The target was an anti-sigma factor antagonist from Pseudomonadota.

Target sequence: MALEIIHHPEKKELTVRISGRFDFSVHQDFRKTTEWDQNTVKTINVDLRHTEYMDSSALGMLLILRDKMNNDQSAIRLMNANPEVKKILEIANFQKLFTLVP

Starting nanobody, numbered sequentially rather than by an antibody scheme: EVQLVESGGGLVQAGGSLRLFCAASGFDVQYRVMAWLRQAPGKRREWVATIFLLGDTRYADSVKDRFTISRDNAKNTVSLQMNSLKPEDTAIYFCARSDWYGPATEVGDYDYWGQGTQVTVSS

Here is the predicted structure of the unmutated complex.
């Protein structure tokens, strides 16, 4: 499964795991991450541990998610990116917009 | 408020060059898909070129290898360098922003527009 969504209701957290290619092909599944209301989800963890590739479309999807979370930099954590994915995030200056967690 | 202001248009002879500029305000161009589109007299508006978040670009076949879209994040501007201009390139050129992060090669993909700048290529 290229994208998994895991809800942790006790923590009001949503974990989104993206495996393989994070590109436009996952767009429909990624939209599901924007369907939670803020009374049930306060933090979204994007787990990139198994993400092998990321392009401009993926960056755009993360920006849409950030808009849904009221542009709160602390509300979205981008986690476990490998060096190549981390470099893409840094080239795009996403460390200024998201919380990057090694 | 999102604003896009085009400049650099004018009259040029066939074979000549022009550089168009789009000054953006109300958002950062580095985080948006930006494009140039054009509308020739009596014709529908058509897509010309797009620049994506990582700096990758796409071009309509009619302008490929002659036009170059670029972005200056520090000045918050998008540019279109137009070389080897033909009379068929005569049009009003529009800067546009998409809130959609898909392929962005069609007019309907763009949500914000400037007023346009006229480019006239004489034969």
């Amino acid at each position: 499964m290229a994208l998994e969504i895991i809800h942790h209701p006790e923590k009001k957290e949503l974990t989104v795991r993206i495996s393989g290619r994070f590109d436009f092909s996952v767009h429909q599944d990624f939209r599901k991450t924007t369907e939670w209301d803020q009374n049930t989800v306060k933090t979204i963890n994007v787990d990139l541990r198994h993400t092998e590739y990321m392009d401009s479309s993926a960056l755009g999807m993360l920006l849409i998610l950030r808009d849904k979370m009221n542009n709160d930099q602390s509300a979205i954590r981008l986690m476990n990116a490998n060096p190549e994915v981390k470099k893409i995030l840094e080239i795009a200056n996403f460390q200024k917009l998201f919380t990057l967690v090694p | 408020e999102v604003q896009l202001v085009e400049s650099g248009g004018g009259l040029v002879q066939a074979g000549g060059s022009l550089r168009l500029f789009c000054a953006a305000s109300g958002f950062d161009v580095q985080y948006r898909v930006m494009a140039w589109l054009r509308q020739a007299p009596g014709k529908r508006r058509e897509w010309v070129a797009t620049i994506f978040l990582l700096g990758d670009t796409r071009y309509a076949d009619s302008v490929k290898d002659r036009f170059t879209i670029s972005r200056d994040n520090a000045k918050n501007t998008v540019s279109l360098q137009m070389n080897s201009l033909k009379p068929e390139d005569t049009a009003i050129y529009f800067c546009a922003r998409s809130d959609w992060y898909g392929p962005a090669t069609e007019v309907g993909d763009y949500d914000y527009w400037g007023q346009g700048t006229q480019v006239t290529v004489s034969s």

All structures and binding outcomes here were predicted computationally, and none was measured in an experiment.

The first candidate made the swaps R32->Y/F52->G/W100->F in the starting nanobody, the initial reference. Binder R32 and F52 had only grazed target D67 and S56, respectively, while W100 had rested against target F24. Predicted affinity decreased, and the swaps were dropped. The candidate could not be placed reliably on the target, so its contacts offered no explanation.

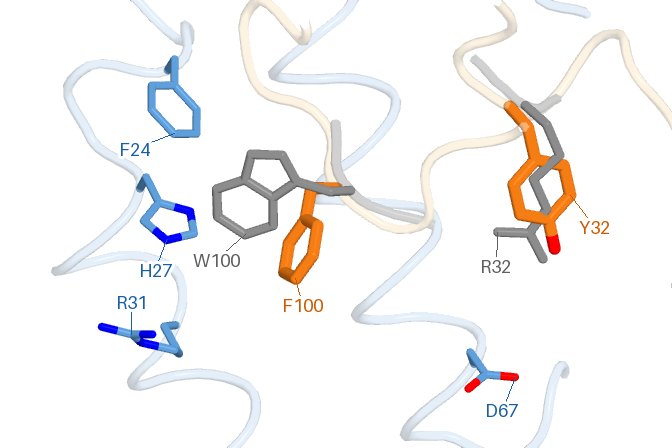
W100->F and R32->Y near target F24, H27, R31 and D67, with old side chains in gray, new ones in orange and target residues in blue. Throughout, dashed lines are the polar contacts of just the one model drawn; some don't hold up in repeat predictions, and the text doesn't count them.

Next came Y31->F/G55->A/W100->P. Binder Y31, in CDR1, had lain against target N93, F94 and L97 and hydrogen-bonded to the N93 backbone. G55 had no steady contact, and W100 had touched target F24. The result was a predicted gain, and this candidate became the reference. F31 kept the same neighbors without the hydrogen bond, A55 made no lasting contact, and P100 met target G60 and I64. Binder Y101 lost its backbone hydrogen bond to target S57. A better nonpolar fit may have outweighed the lost bonds, though no single swap could be credited.

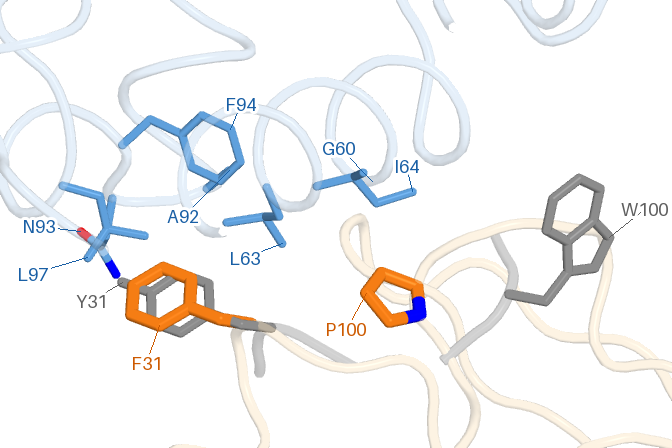
Y31->F and W100->P with target G60, I64, N93, F94 and L97.

F52->T/L53->N altered CDR2, where F52 had brushed target S56, and L53 had touched target L59 while its backbone hydrogen-bonded to S56. This candidate was expected to be a much weaker binder and was set aside. No dependable pose emerged, but polar asparagine was plausibly a poor substitute in a leucine-to-leucine contact.

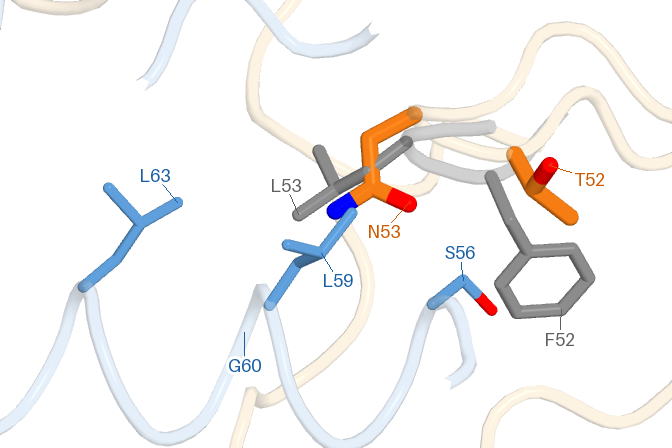
L53->N and F52->T beside target S56, L59, G60 and L63.

In L53->H/D56->S/P100->T, the same leucine changed along with binder D56, which had hydrogen-bonded to target S56, and P100, which had touched target G60 and I64. Predicted affinity decreased sharply, leaving the reference in place. The binding geometry was uncertain, and with several contacting residues replaced together, the cause could not be isolated.

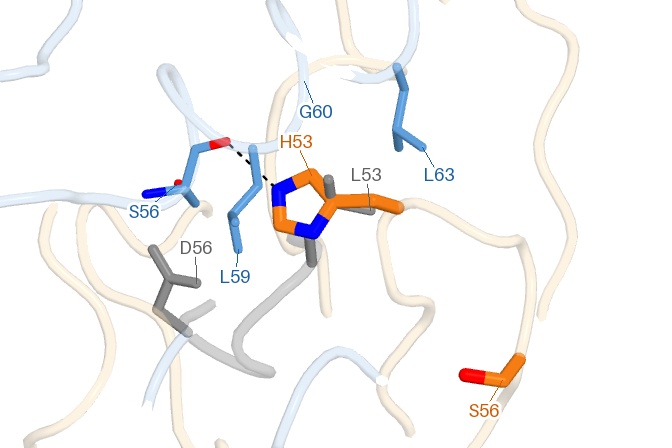
Binder swaps L53->H and D56->S near target S56, L59 and L63.

Y101->F/V107->P changed CDR3. Binder Y101 had hydrogen-bonded to target H27 and leaned on I64, whereas V107 had no steady partner. The pair was expected to reduce affinity and was not kept. F101 touched target F24, H27, M61 and I64, and P107 remained out of contact. The tyrosine hydroxyl may have been worth more than the broader nonpolar contact, although the proline could also have disturbed the loop.

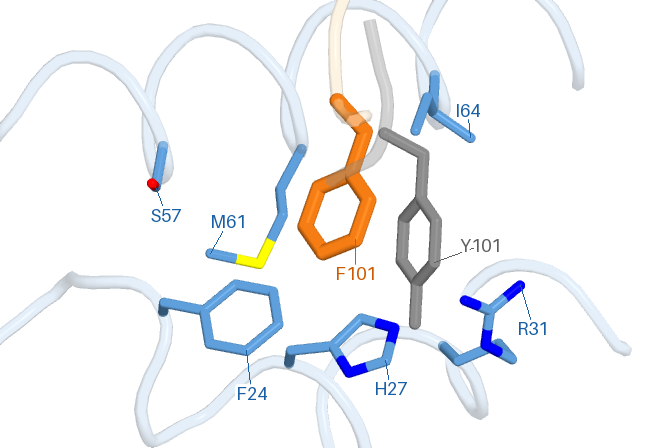
Y101->F among target F24, H27, M61 and I64.

Another candidate combined L53->W/L54->I/G102->P. Binder L53 had contacted target L59, L54 had nestled among target D55, S56, L59 and I88, and both had made backbone hydrogen bonds to S56. G102 had only skimmed target F24. A large predicted loss followed, and the reference stood. Without a trustworthy pose, the reasons were conjectural: tryptophan added bulk, isoleucine branched closer to the backbone, and proline restricted a flexible position.

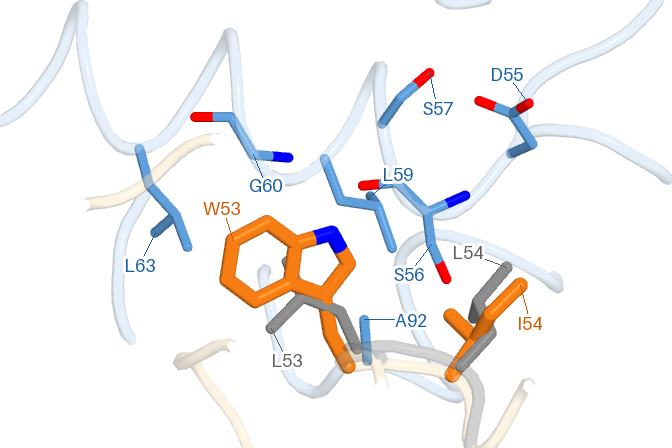
L54->I and L53->W, laid onto the reference pose, near target D55, S56, L59 and L63.

F31->Y/F52->G restored the hydroxyl to the ring facing target N93, F94 and L97, and removed a side chain that had scarcely reached target S56. Predicted affinity decreased, so neither swap was adopted. Y31 kept the same neighbors without recovering its original hydrogen bond, and G52 still grazed target S56. The contacts did not explain the loss, though a hydroxyl without a partner can be costly to bury.

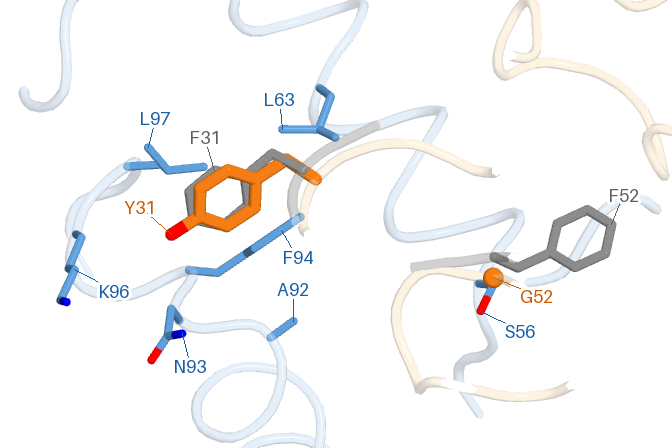
F31->Y and F52->G with target S56, N93, F94 and L97.

D56->E/D99->Y lengthened the acidic side chain that had hydrogen-bonded to target S56 and replaced a CDR3 aspartate with no steady contact. These swaps were expected to enhance affinity, and both entered the reference. E56 preserved the hydrogen bond, Y99 reached target I64, and binder Y101 gained contact with target S57. Covering the hydrophobic isoleucine with a ring may have helped, but this could not be separated from the effect of glutamate's longer reach.

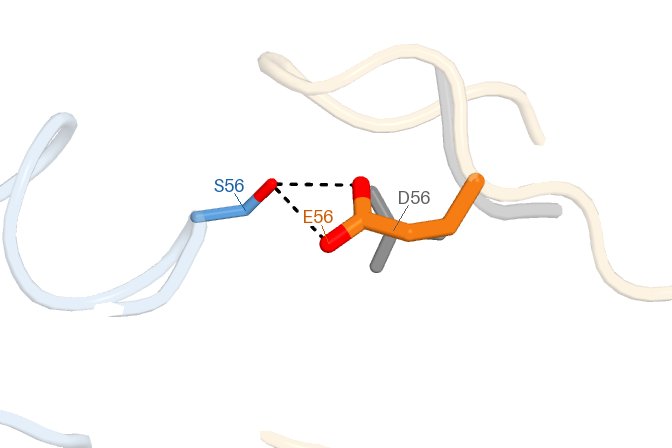
Binder swap D56->E beside target S56.

L53->F/Y99->L exchanged aliphatic and aromatic side chains. Binder L53 had lain against target S56 and L59, with a backbone hydrogen bond to S56, and Y99 had touched target I64. Predicted affinity fell steeply, and the candidate was discarded. Its position on the target was unresolved. Hydrophobicity alone may not have sufficed at binder position 53, although losing Y99 could also have mattered.

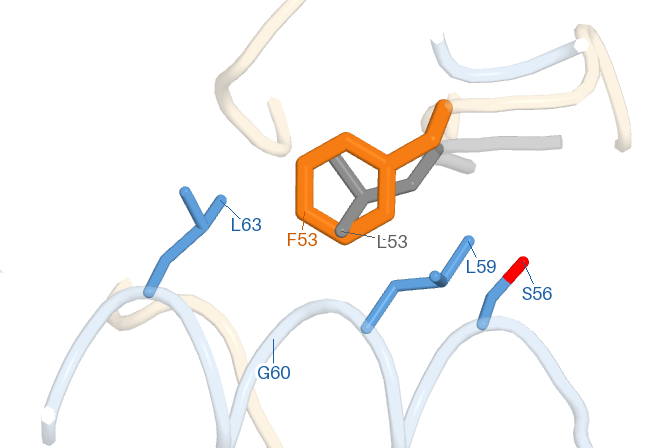
L53->F near target S56, L59, G60 and L63.

L53->S/G102->T put small hydroxyl-bearing residues in place of the leucine beside target S56 and L59 and the glycine that had grazed target F24. The outcome was a large predicted loss, with no change of reference. Again no reliable pose was found. Five different replacements of L53 had now ended this way, suggesting a need for leucine's size and shape, though each had come with other swaps.

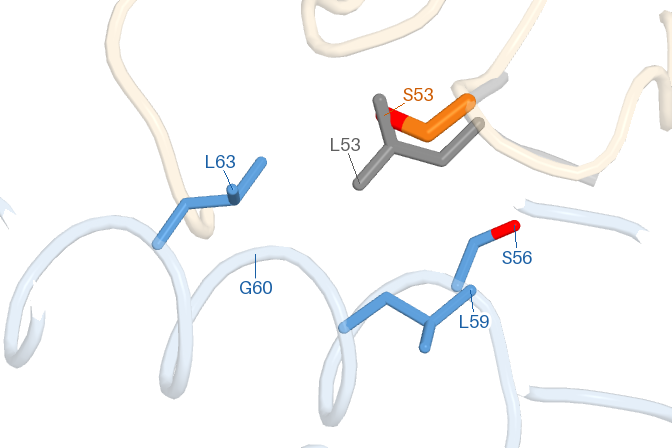
L53->S, laid onto the reference pose, with target S56, L59, G60 and L63.

F52->G/G102->Y removed a ring from CDR2 and added one to CDR3. The old residues had made only glancing contact, with target S56 and F24 respectively. Predicted affinity increased, and this became the reference. G52 had no steady contact, but Y102 settled against target F24, H27, S57 and M61. Binder Y101 gained a hydrogen bond to target D67, and both it and L53 reached target L63. In exchange, L53 lost its packing against target S56, L54 its backbone bond to that serine, and P100 its contact with target G60. Filling a partly aromatic patch with tyrosine seemed the likeliest benefit, since F52->G had previously appeared only in predicted losses, but neither swap was tested alone.

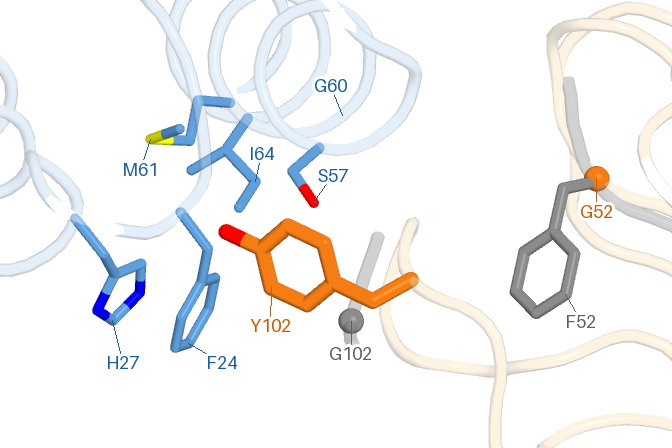
G102->Y and F52->G near target F24, H27, S57 and M61, with the old binder laid onto the new pose.

P100->Y/Y102->G effectively moved that tyrosine two places along the loop. P100 by then had no steady contact, while Y102 had covered target F24, H27, S57 and M61. The candidate was expected to be a weaker binder and was dropped. Y100 found target I64, but G102 hardly reached F24. Binder Y101 gained target S57 while losing L63 and D67. A ring at 100 apparently could not stand in for one at 102.

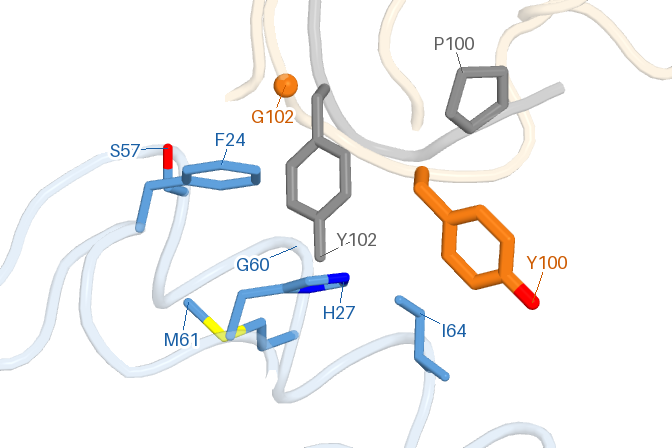
Y102->G and P100->Y with target F24, H27, S57, M61 and I64.

A55->G/Y102->G/Y110->F took the same tyrosine off its patch and changed two binder residues that had no steady contacts. Predicted affinity decreased greatly, and the reference was retained. None of the new residues held a contact. Binder L54 lost target D55, P100 regained target G60, and Y101 traded target L63 and its bond to D67 for F24 and S57. This recurring rearrangement suggested that Y102 also helped position its neighbor.

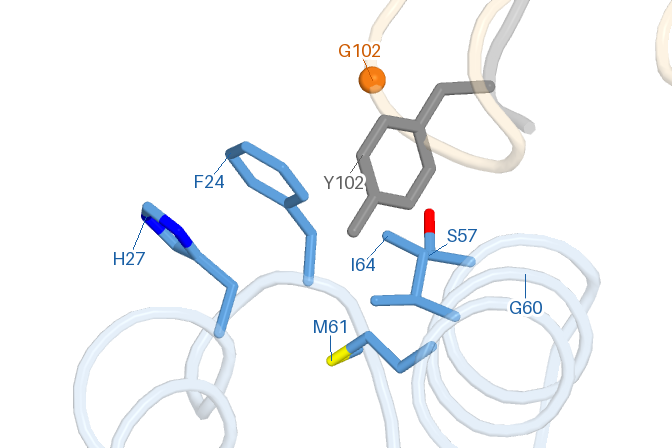
Y102->G beside target F24, H27, S57 and M61.

F31->L/Y102->Q replaced the ring facing target N93, F94 and L97 and the ring facing target F24, H27, S57 and M61. It was expected to reduce affinity substantially and was not carried forward. The pose shifted, with L31 touching target L63 and L97 and Q102 keeping only F24. Hydrogen bonds from binder Q30 to target N93 and from binder Y101 to target D67 disappeared. Despite some new contacts elsewhere, the smaller side chains seemed unable to hold the earlier arrangement.

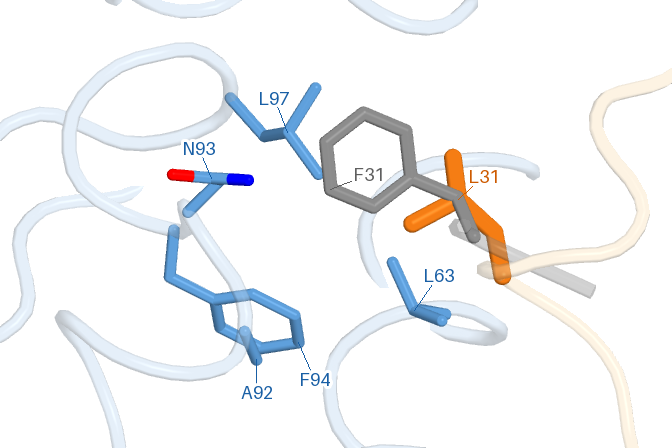
F31->L near target L63, N93, F94 and L97.

E56->R/Y101->L reversed the charge of the residue bonded to target S56 and replaced the tyrosine that had lain along target G60, L63, I64 and D67, hydrogen-bonding to the last. A large predicted loss left the reference unchanged. R56 still bonded to target S56, L101 touched target G60, M61 and I64, and binder L54 exchanged target D55 for A92. Leucine's inability to bond to D67 was a plausible cause, though the charge reversal may have contributed.

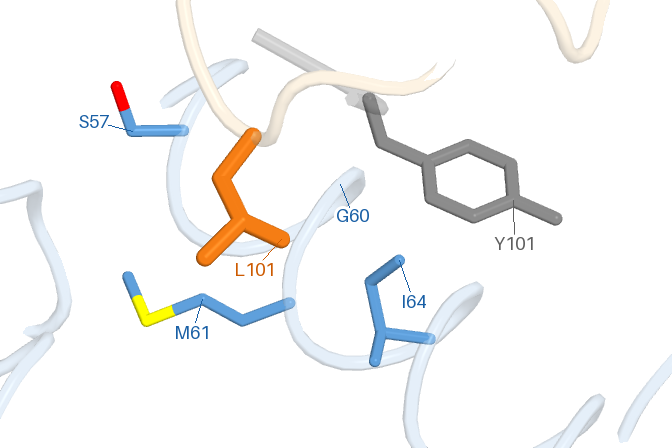
Y101->L near target S57, G60, M61 and I64, with the old binder laid onto the new pose.

F31->L/Y102->F again put leucine at the position facing target N93, F94 and L97, while removing only the hydroxyl from the ring on target F24, H27, S57 and M61. This candidate was expected to bind much more weakly and was set aside. F102 stayed well engaged, touching target H27, S57, G60, M61 and I64, though not F24. L31 retained only target L97, and binder Q30 lost its bond to target N93. That bond vanished in both candidates containing L31, hinting that a ring at 31 supported the CDR1 contacts.

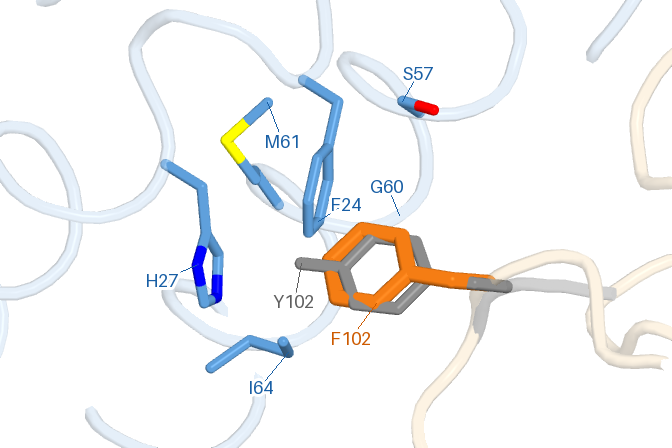
Y102->F among target F24, H27, S57, G60, M61 and I64.

L54->V/Y102->G shortened the leucine that had sat among target D55, S56, L59 and I88 and removed the tyrosine from the patch around target F24. Predicted affinity dropped markedly, and the reference stayed. V54 touched only target I91, G102 merely brushed F24 and S57, and binder Y101 again left target L63 and D67 for F24 and S57. Valine was probably too short for the leucine's site, compounding the loss of the ring.

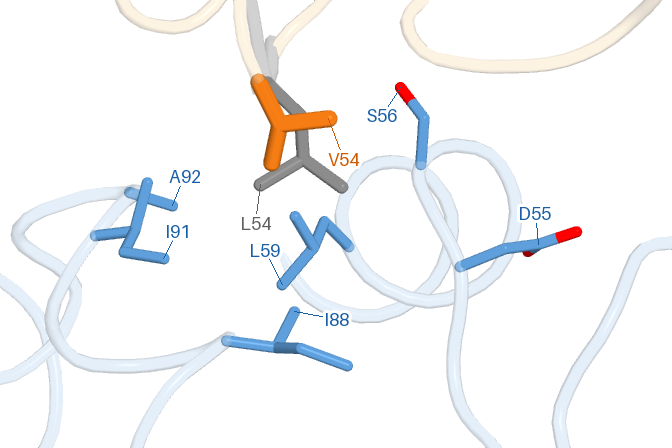
L54->V with target D55, S56, L59, I88 and I91.

Q30->T/Y101->N put shorter polar residues at two hydrogen-bonding positions. Binder Q30 had bonded to target N93, and Y101 had bonded to target D67 while lying along G60, L63 and I64. The swaps brought a large predicted loss and were not kept. T30 made no steady contact, and N101 touched target G60, M61 and I64 without reaching D67. Polarity without sufficient length seemed inadequate.

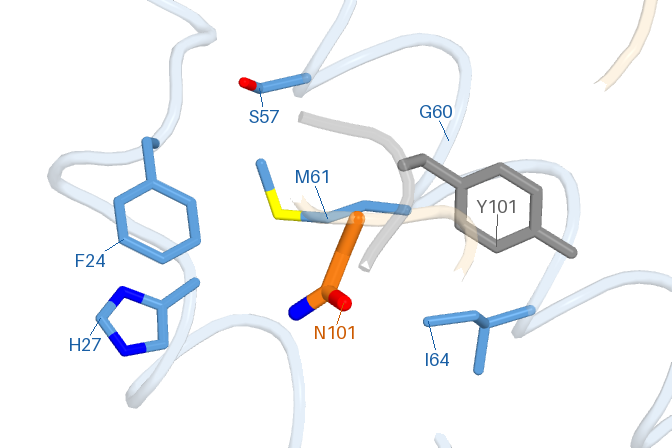
Y101->N near target G60, M61 and I64, with the old binder laid onto the new pose.

The best design overall was the reference established by F52->G/G102->Y. It carried Y31->F/F52->G/G55->A/D56->E/D99->Y/W100->P/G102->Y and was expected to be a much stronger binder than the starting nanobody, although its interface was modelled with only moderate confidence.

Final sequence: EVQLVESGGGLVQAGGSLRLFCAASGFDVQFRVMAWLRQAPGKRREWVATIGLLAETRYADSVKDRFTISRDNAKNTVSLQMNSLKPEDTAIYFCARSYPYYPATEVGDYDYWGQGTQVTVSS

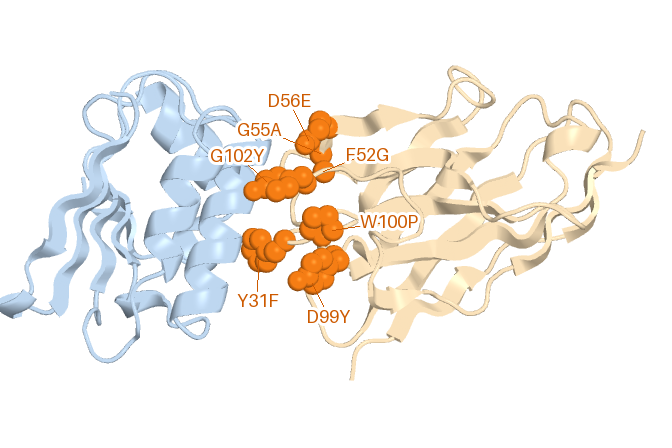
The final complex, with the target in pale blue, the binder in pale orange and side chains that differ from the start as orange spheres.

Because swaps always came in groups, the preferences at individual positions remained inferences. The predictions favored covering the target's largely hydrophobic helical surface with rings and leucines, supported by well-placed hydrogen bonds. In CDR1, that meant Q30 reaching target N93 and phenylalanine at 31 against target N93, F94 and L97. In CDR2, it meant L53 against target L59 and L63, L54 among target D55, S56, L59 and I88, and an acidic residue at 56 bonding to target S56. In CDR3, it meant adjacent tyrosines, with Y101 lying along target G60, L63 and I64 and bonding to D67, and Y102 covering target F24, H27, S57 and M61. The predictions argued against replacing either leucine, even with another hydrophobic residue, against giving up the rings at binder positions 31 and 102, and against side chains at 30 and 101 that could not reach and bond to their partners.